Scientist: The target is peptidyl-tRNA hydrolase: MTSLVQYVVVRGDLYHKMKWPIGAMIAQACHACTSIICLYKDDPNVLEYTADLDNMRKVVLEAKDEENLCSLAEALQQNDVDSKLWIEQPENIATCLVTKPYKKEDVQRFFKNLKLFK

The starting nanobody, numbered sequentially along its chain, is: EVQVVESGGGLVQPGGSLRLSCAASGFTSSLVIISMAWYRQAPGNQHERVAIILSGGSTSYRDSVKGRFTISRDNAKNTGYLQMNSLKSEDTAVYYCATLVIDLALKNKIRRYWGQGTQVTVSS

A model of the two together, with the target as the first chain:
């Protein structure tokens, strides 16, 4: 079976400090995840990941704030890890960062300091 | 081409004030400024981030300048500002503006643009 996982990083401060409703938080992750799968629809990892629709594993983590999320996105880009940073309109703020599906061992070093979103 | 230009540096006595400006230009409609930040570098030191302001208005400051420096931005002019009050000799440095930009047309690719720097000298 595939070991592919998609990392999903949301801004914890939107929920915990700014009191965004949980539905709004879920919508951010949904936007980002749908977008990246479509953008990379022909990628071998995406094809393998979506070939088994009942087992599309995700890890949902939280970043402290927008700066933390954007710094992570920059680090992934510099290391050729494909990701999508969701920018919420009309506010023009970053809300969620997702990766393409990857083997956990290939990318987990970027996420080891982040906690699960609870 | 996105360009970032600093201004407002100079020579000032301890306890004085300066206001730095960071003008960003050359934006297309697909480009979004996510943050503007001020860094500084004194001779012989590594550069350090002094202040940052995010697109939503949130700010963060280095402990050594907290309460003395204020970062702000004018979104209509794509210009950021650093108000520096109660200046000390240890604030002497070249100050650089950095702008983090997202390109919506290129899968939200991230670019960081730097100005050339403006000298701030605090001495009696």

None of these binders has been made or assayed, so all structures and outcomes are predictions.

The first mutant is L104F/N108D, in the binder's CDR3. L104 has no steady partner, while N108 rests against target K84 and hydrogen-bonds to the backbone of target L85. Is it a stronger or weaker binder than the start?

Colleague: Weaker, by prediction, so the start remains the working design. The mutant cannot be placed reliably on the target, which leaves no contacts to explain the result.

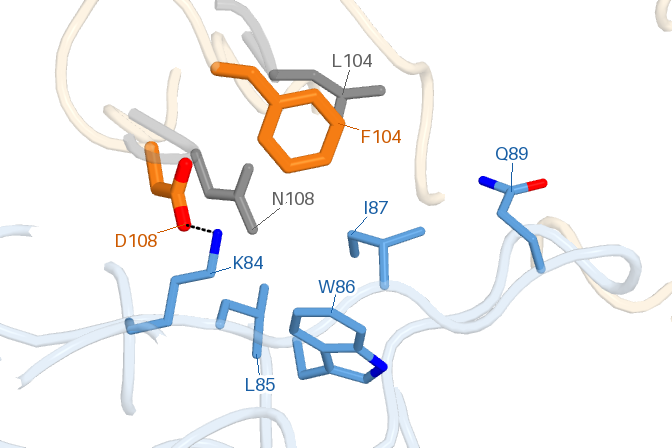
L104F/N108D near target K84, L85 and I87, with old side chains in gray, new ones in orange and target residues in blue. These views use one predicted model apiece and draw its polar contacts as dashes; the description keeps to bonds found in a majority of the models.

Scientist: I52R changes a CDR2 isoleucine that lies against target E67. Which binds more strongly, mutant or working design?

Colleague: The working design is predicted to, and it stays. Arginine might seem a natural partner for glutamate, but no dependable binding mode emerges. Perhaps the position has too little room for it.

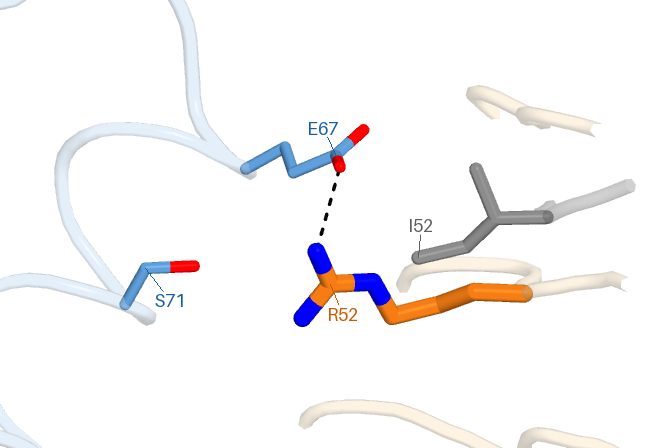
I52R beside target E67 and S71.

Scientist: Also in CDR2, L54 touches target E66 and E67. Would L54M compromise the binder's hold?

Colleague: Unlikely; the hold is expected to tighten greatly, and this becomes the working design. Methionine keeps both contacts and reaches C70 on the same target helix. Binder I34 also meets target I93, and the backbone of binder G56 hydrogen-bonds to target E66. A longer, unbranched side chain probably follows the helix surface better.

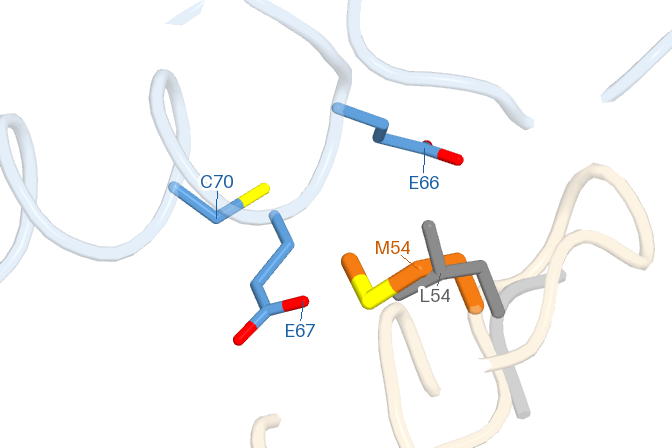
L54M with target E66, E67 and C70.

Scientist: V32 in CDR1 touches target N92, and binder I52 touches target E67. Briefly, what does V32Y/I52H do to binding?

Colleague: It severely impairs predicted binding. Histidine still meets target E67, and tyrosine adds target I87 and a hydrogen bond to the target N92 backbone. However, binder I34 loses target I93, binder L104 loses a contact it now has with target I87, and other CDR3 contacts rearrange. The rings may displace neighboring loops, though neither can be blamed alone.

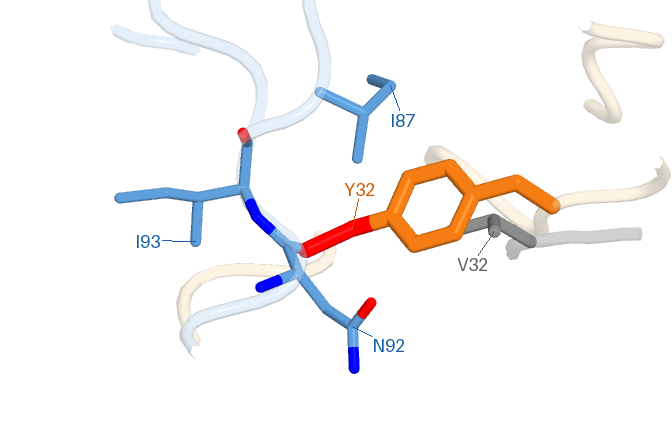
V32Y with target I87, N92 and I93.

Scientist: V32S alone puts a small polar residue in place of that valine against target N92. Stronger or weaker?

Colleague: Much weaker, as modelled. Serine hydrogen-bonds to target N92, but the contacts with target C70, I93 and E66 that arrived with L54M disappear. Valine's compact nonpolar shape may help seat the binder in a way that a hydrogen bond cannot.

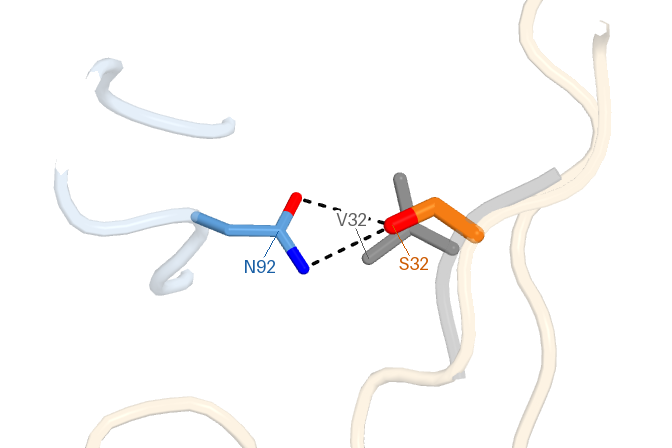
V32S beside target N92.

Scientist: Binder M54 spans target E66, E67 and C70, and binder S55 hydrogen-bonds to target E66 and the target N92 backbone. How does M54N/S55L rank against the working design?

Colleague: Far below it in predicted binding. There is no trustworthy pose to interpret, although shortening the methionine and removing the serine hydroxyl could each be costly.

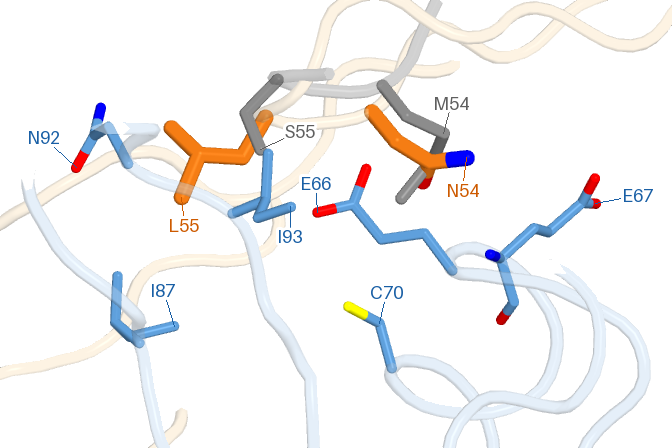
M54N/S55L with target E66, E67, C70 and N92.

Scientist: In CDR3, L106 has no stable contact, while N108 meets target K84 and bonds to the target L85 backbone. Would L106G/N108Q loosen the hold?

Colleague: Probably not; the computed hold tightens, and both replacements join L54M in the working design. Glutamine keeps the old interactions and also lies against target L85, while glycine grazes target L39. Binder K107 gains target Y40, though contacts of binder I34 with target I93 and binder I110 with target E74 lapse. Glutamine's extra length may suit the target strand, or glycine may relax the loop.

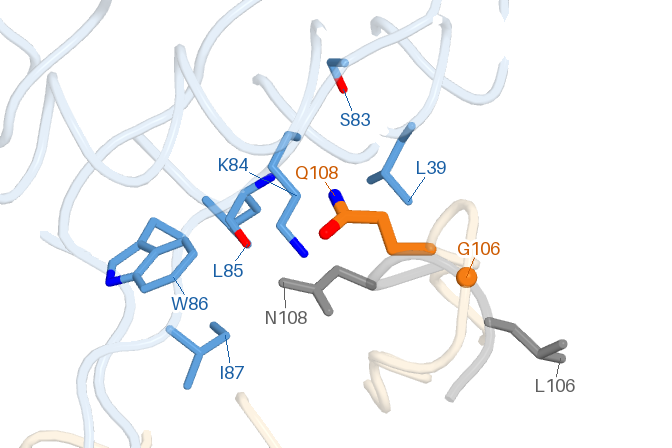
L106G/N108Q with target L39, S83, K84 and L85.

Scientist: Binder L104 sits on target I87, and binder K107 on target L39 and Y40. What is the effect of L104Y/K107W?

Colleague: A large predicted loss of binding. Tryptophan keeps lysine's partners, but tyrosine leaves target I87 and only brushes target K84, Q89 and N92. Losing that nonpolar contact may matter, as may the added bulk in the loop.

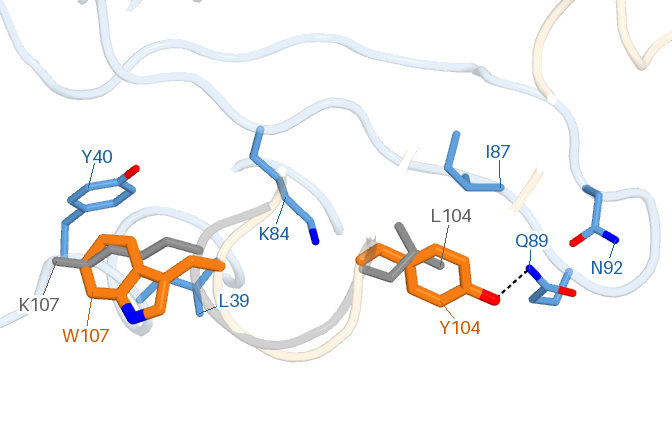
L104Y/K107W with target L39, Y40, K84, I87, Q89 and N92.

Scientist: S60 in CDR2 only just reaches target E67. Is S60N stronger or weaker?

Colleague: Neither; it is predicted to be about on par, so serine stays. Asparagine makes the same glancing contact, which suggests that this position contributes little.

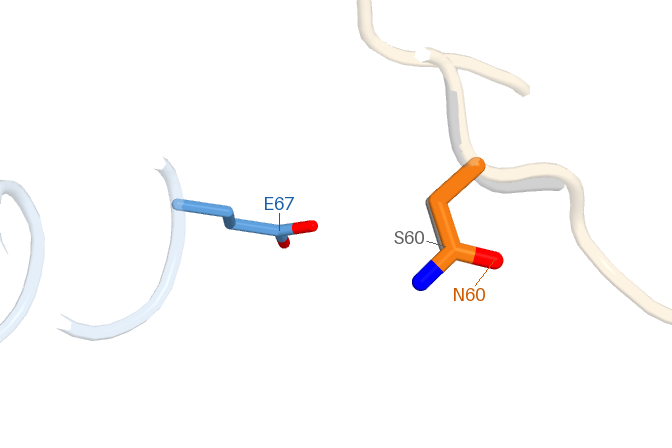
S60N near target E67.

Scientist: Binder G56 bonds through its backbone to target E66, and binder K107 leans on target L39 and Y40. Which binds more strongly, G56M/K107D or the working design?

Colleague: The working design, the predictions say. The new methionine reaches target E91 and I93, but binder positions 55 and 56 lose their bonds to target E66, and binder I34 and M54 leave target C70. Aspartate finds no lasting partner. New CDR3 contacts with target K84 and Q77 apparently fail to compensate.

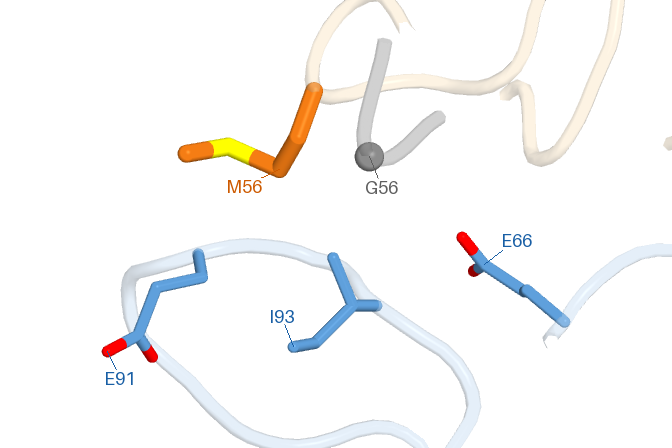
G56M with target E66, E91 and I93.

Scientist: G56K/K107M replaces the same glycine at target E66 and lysine at target L39 and Y40. Would it compromise the hold?

Colleague: Yes, it is expected to. Methionine preserves the contacts at 107, and the new lysine reaches target E91 and I93. Yet the bonds to target E66 vanish again, and binder M54 again leaves target C70. That shared pattern suggests a long side chain at 56 pushes CDR2 out of place, although neither mutant isolates it.

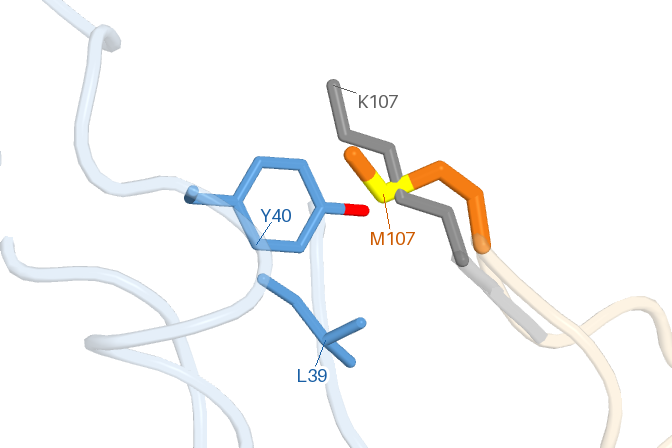
K107M with target L39 and Y40.

Scientist: I110 in CDR3 touches target A73, and its backbone hydrogen-bonds to target Q77. In short, does I110L affect binding?

Colleague: Not appreciably in the predictions, so isoleucine stays. Leucine retains both interactions and adds target E74. Either of these similar aliphatic side chains seems to fit against the helix.

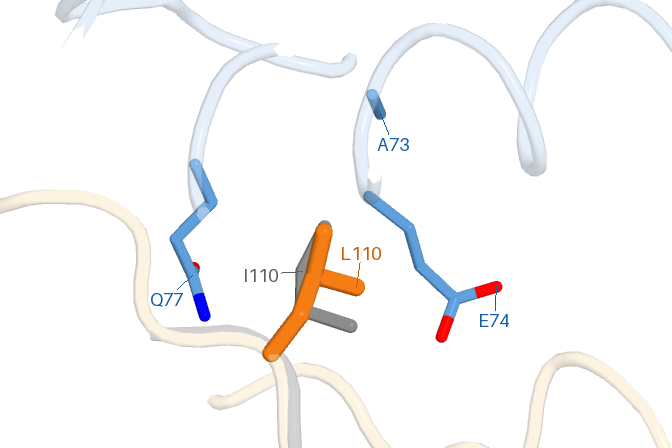
I110L with target A73, E74 and Q77.

Scientist: In CDR3, L100 rests on target E74 and L104 on target I87. Is L100Y/L104F stronger or weaker?

Colleague: Weaker, as computed. Both rings keep the old partners, tyrosine touches target C70 and bonds to its backbone, and CDR3 gains hydrogen bonds to target S83 and K84. Binder M54 loses target C70, perhaps displaced by the tyrosine, but the contacts do not otherwise explain the decline.

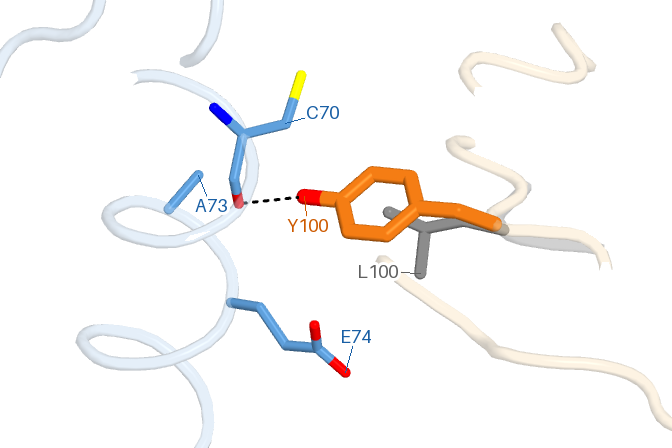
L100Y with target C70, A73 and E74.

Scientist: Binder S55 bonds to target E66 and N92, while I102 in CDR3 covers target L85 and I87. Where does S55R/I102V rank?

Colleague: Below the working design in predicted binding. Arginine holds on to the target N92 backbone but loses target E66, and binder V32 comes away from target N92. The valine at 102 makes no steady contact, plausibly because it is too short to reach the strand. Either replacement could be responsible.

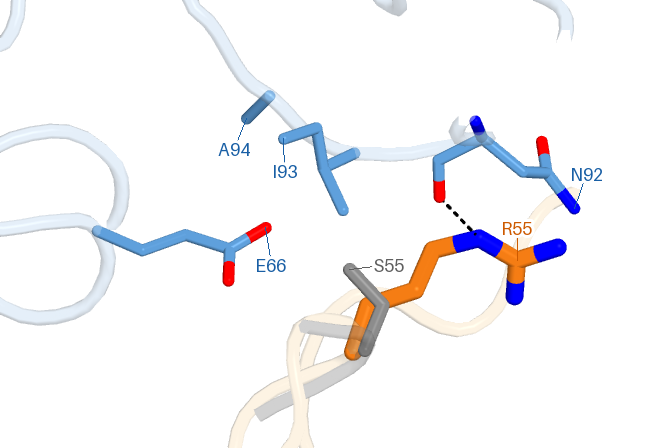
S55R with target E66, N92 and I93.

Scientist: I34L/S55G changes a CDR1 isoleucine against target C70, along with that serine bonded to target E66 and N92. Would the hold suffer?

Colleague: Unlikely; it is predicted to tighten, and the working design takes both replacements. Leucine bridges target C70 and L85, and binder Q108 gains a bond to the target S83 backbone. Glycine gives up serine's hydrogen bonds and merely skims target E66, N92 and I93. Better nonpolar packing, more room at 55, or both may outweigh that loss.

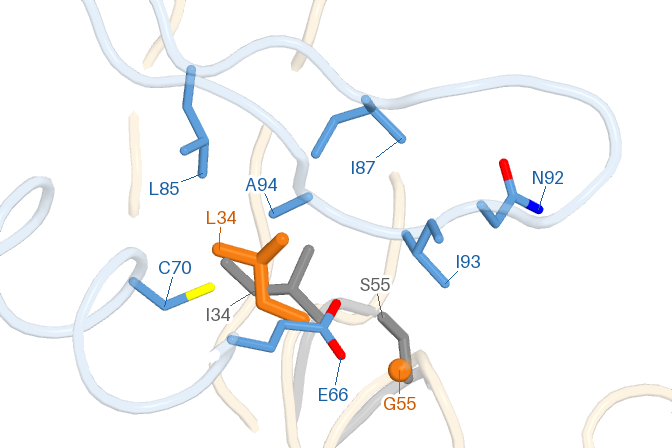
I34L/S55G with target E66, C70, L85, N92 and I93.

Scientist: Binder Q108 lies along target K84 and L85, bonding to the backbone of target S83 and L85. Binder I110 meets target A73 and Q77. What does Q108L/I110Y do to binding?

Colleague: It sharply impairs modelled binding. Leucine touches only target S83, and its side chain cannot form hydrogen bonds. Tyrosine spreads over target A73, E74, Q77 and L85, while binder I102 loses target I87. The missing bonds to the strand are a likely cause, and crowding by tyrosine may contribute.

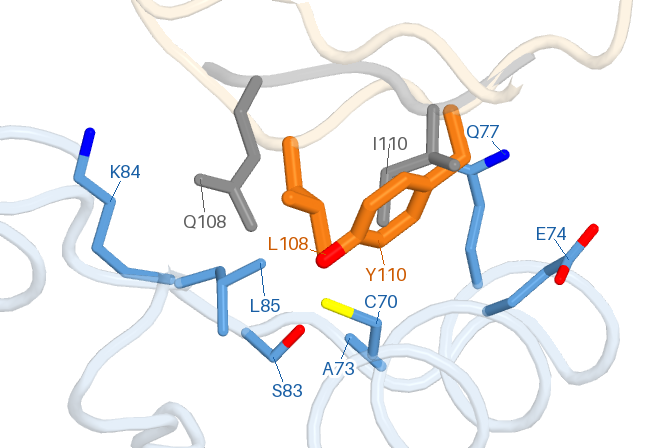
Q108L/I110Y with target A73, E74, Q77, S83 and L85.

Scientist: Binder L104 contacts target I87, and binder G106 grazes target L39. Is L104Y/G106E stronger or weaker?

Colleague: Weaker, by prediction, so it is set aside. Tyrosine stays on target I87 and bonds to its backbone, glutamate still only grazes target L39, and binder Q108 adds a bond to target S83. These contacts do not account for the drop.

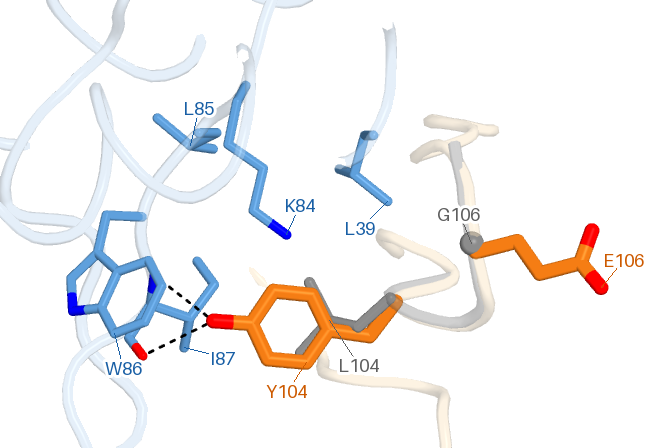
L104Y/G106E with target L39, K84 and I87.

Scientist: Which design ranks highest overall?

Colleague: The one carrying I34L/L54M/S55G/L106G/N108Q, which is predicted to bind far better than the start, with a confidently modelled interface. Its sequence is: EVQVVESGGGLVQPGGSLRLSCAASGFTSSLVILSMAWYRQAPGNQHERVAIIMGGGSTSYRDSVKGRFTISRDNAKNTGYLQMNSLKSEDTAVYYCATLVIDLAGKQKIRRYWGQGTQVTVSS

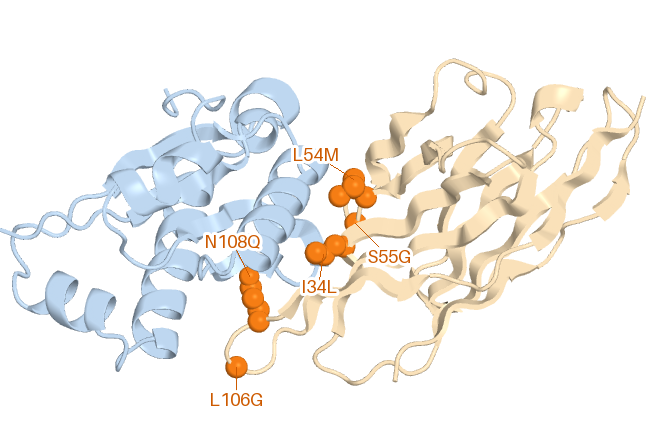
The whole final complex, with the target in pale blue, the binder in pale orange and side chains that differ from the start as orange spheres.

Scientist: What does this target want from a binder?

Colleague: The predictions favor medium-sized nonpolar side chains across the target's helix and neighboring strands. The clearest case is binder M54, reaching target E66, E67 and C70. Binder L34 links target C70 to L85, binder I102 and L104 cover target I87, and binder V32 sits on target N92. At binder position 110, isoleucine and leucine serve about equally against target A73.

Polar contacts surround that patch. The favored design has Q108 bonding to the target strand's backbone, R49 and R112 forming salt bridges with target E67 and E74, and the G56 backbone bonding to target E66. Binder L100 and K107 add contacts with target E74 and Y40. Glycine appears welcome at binder positions 55 and 106, although these, like L34 and Q108, are supported only as parts of pairs.

The predictions argue against serine at binder position 32 and arginine at 52. Paired replacements also caution against long side chains at 56, aromatic rings at 104, shortening 54 or 102, and removing the amide at 108. Extra contacts alone are a poor guide, since several mutants gain them and still rank lower, often while pulling binder M54 away from target C70.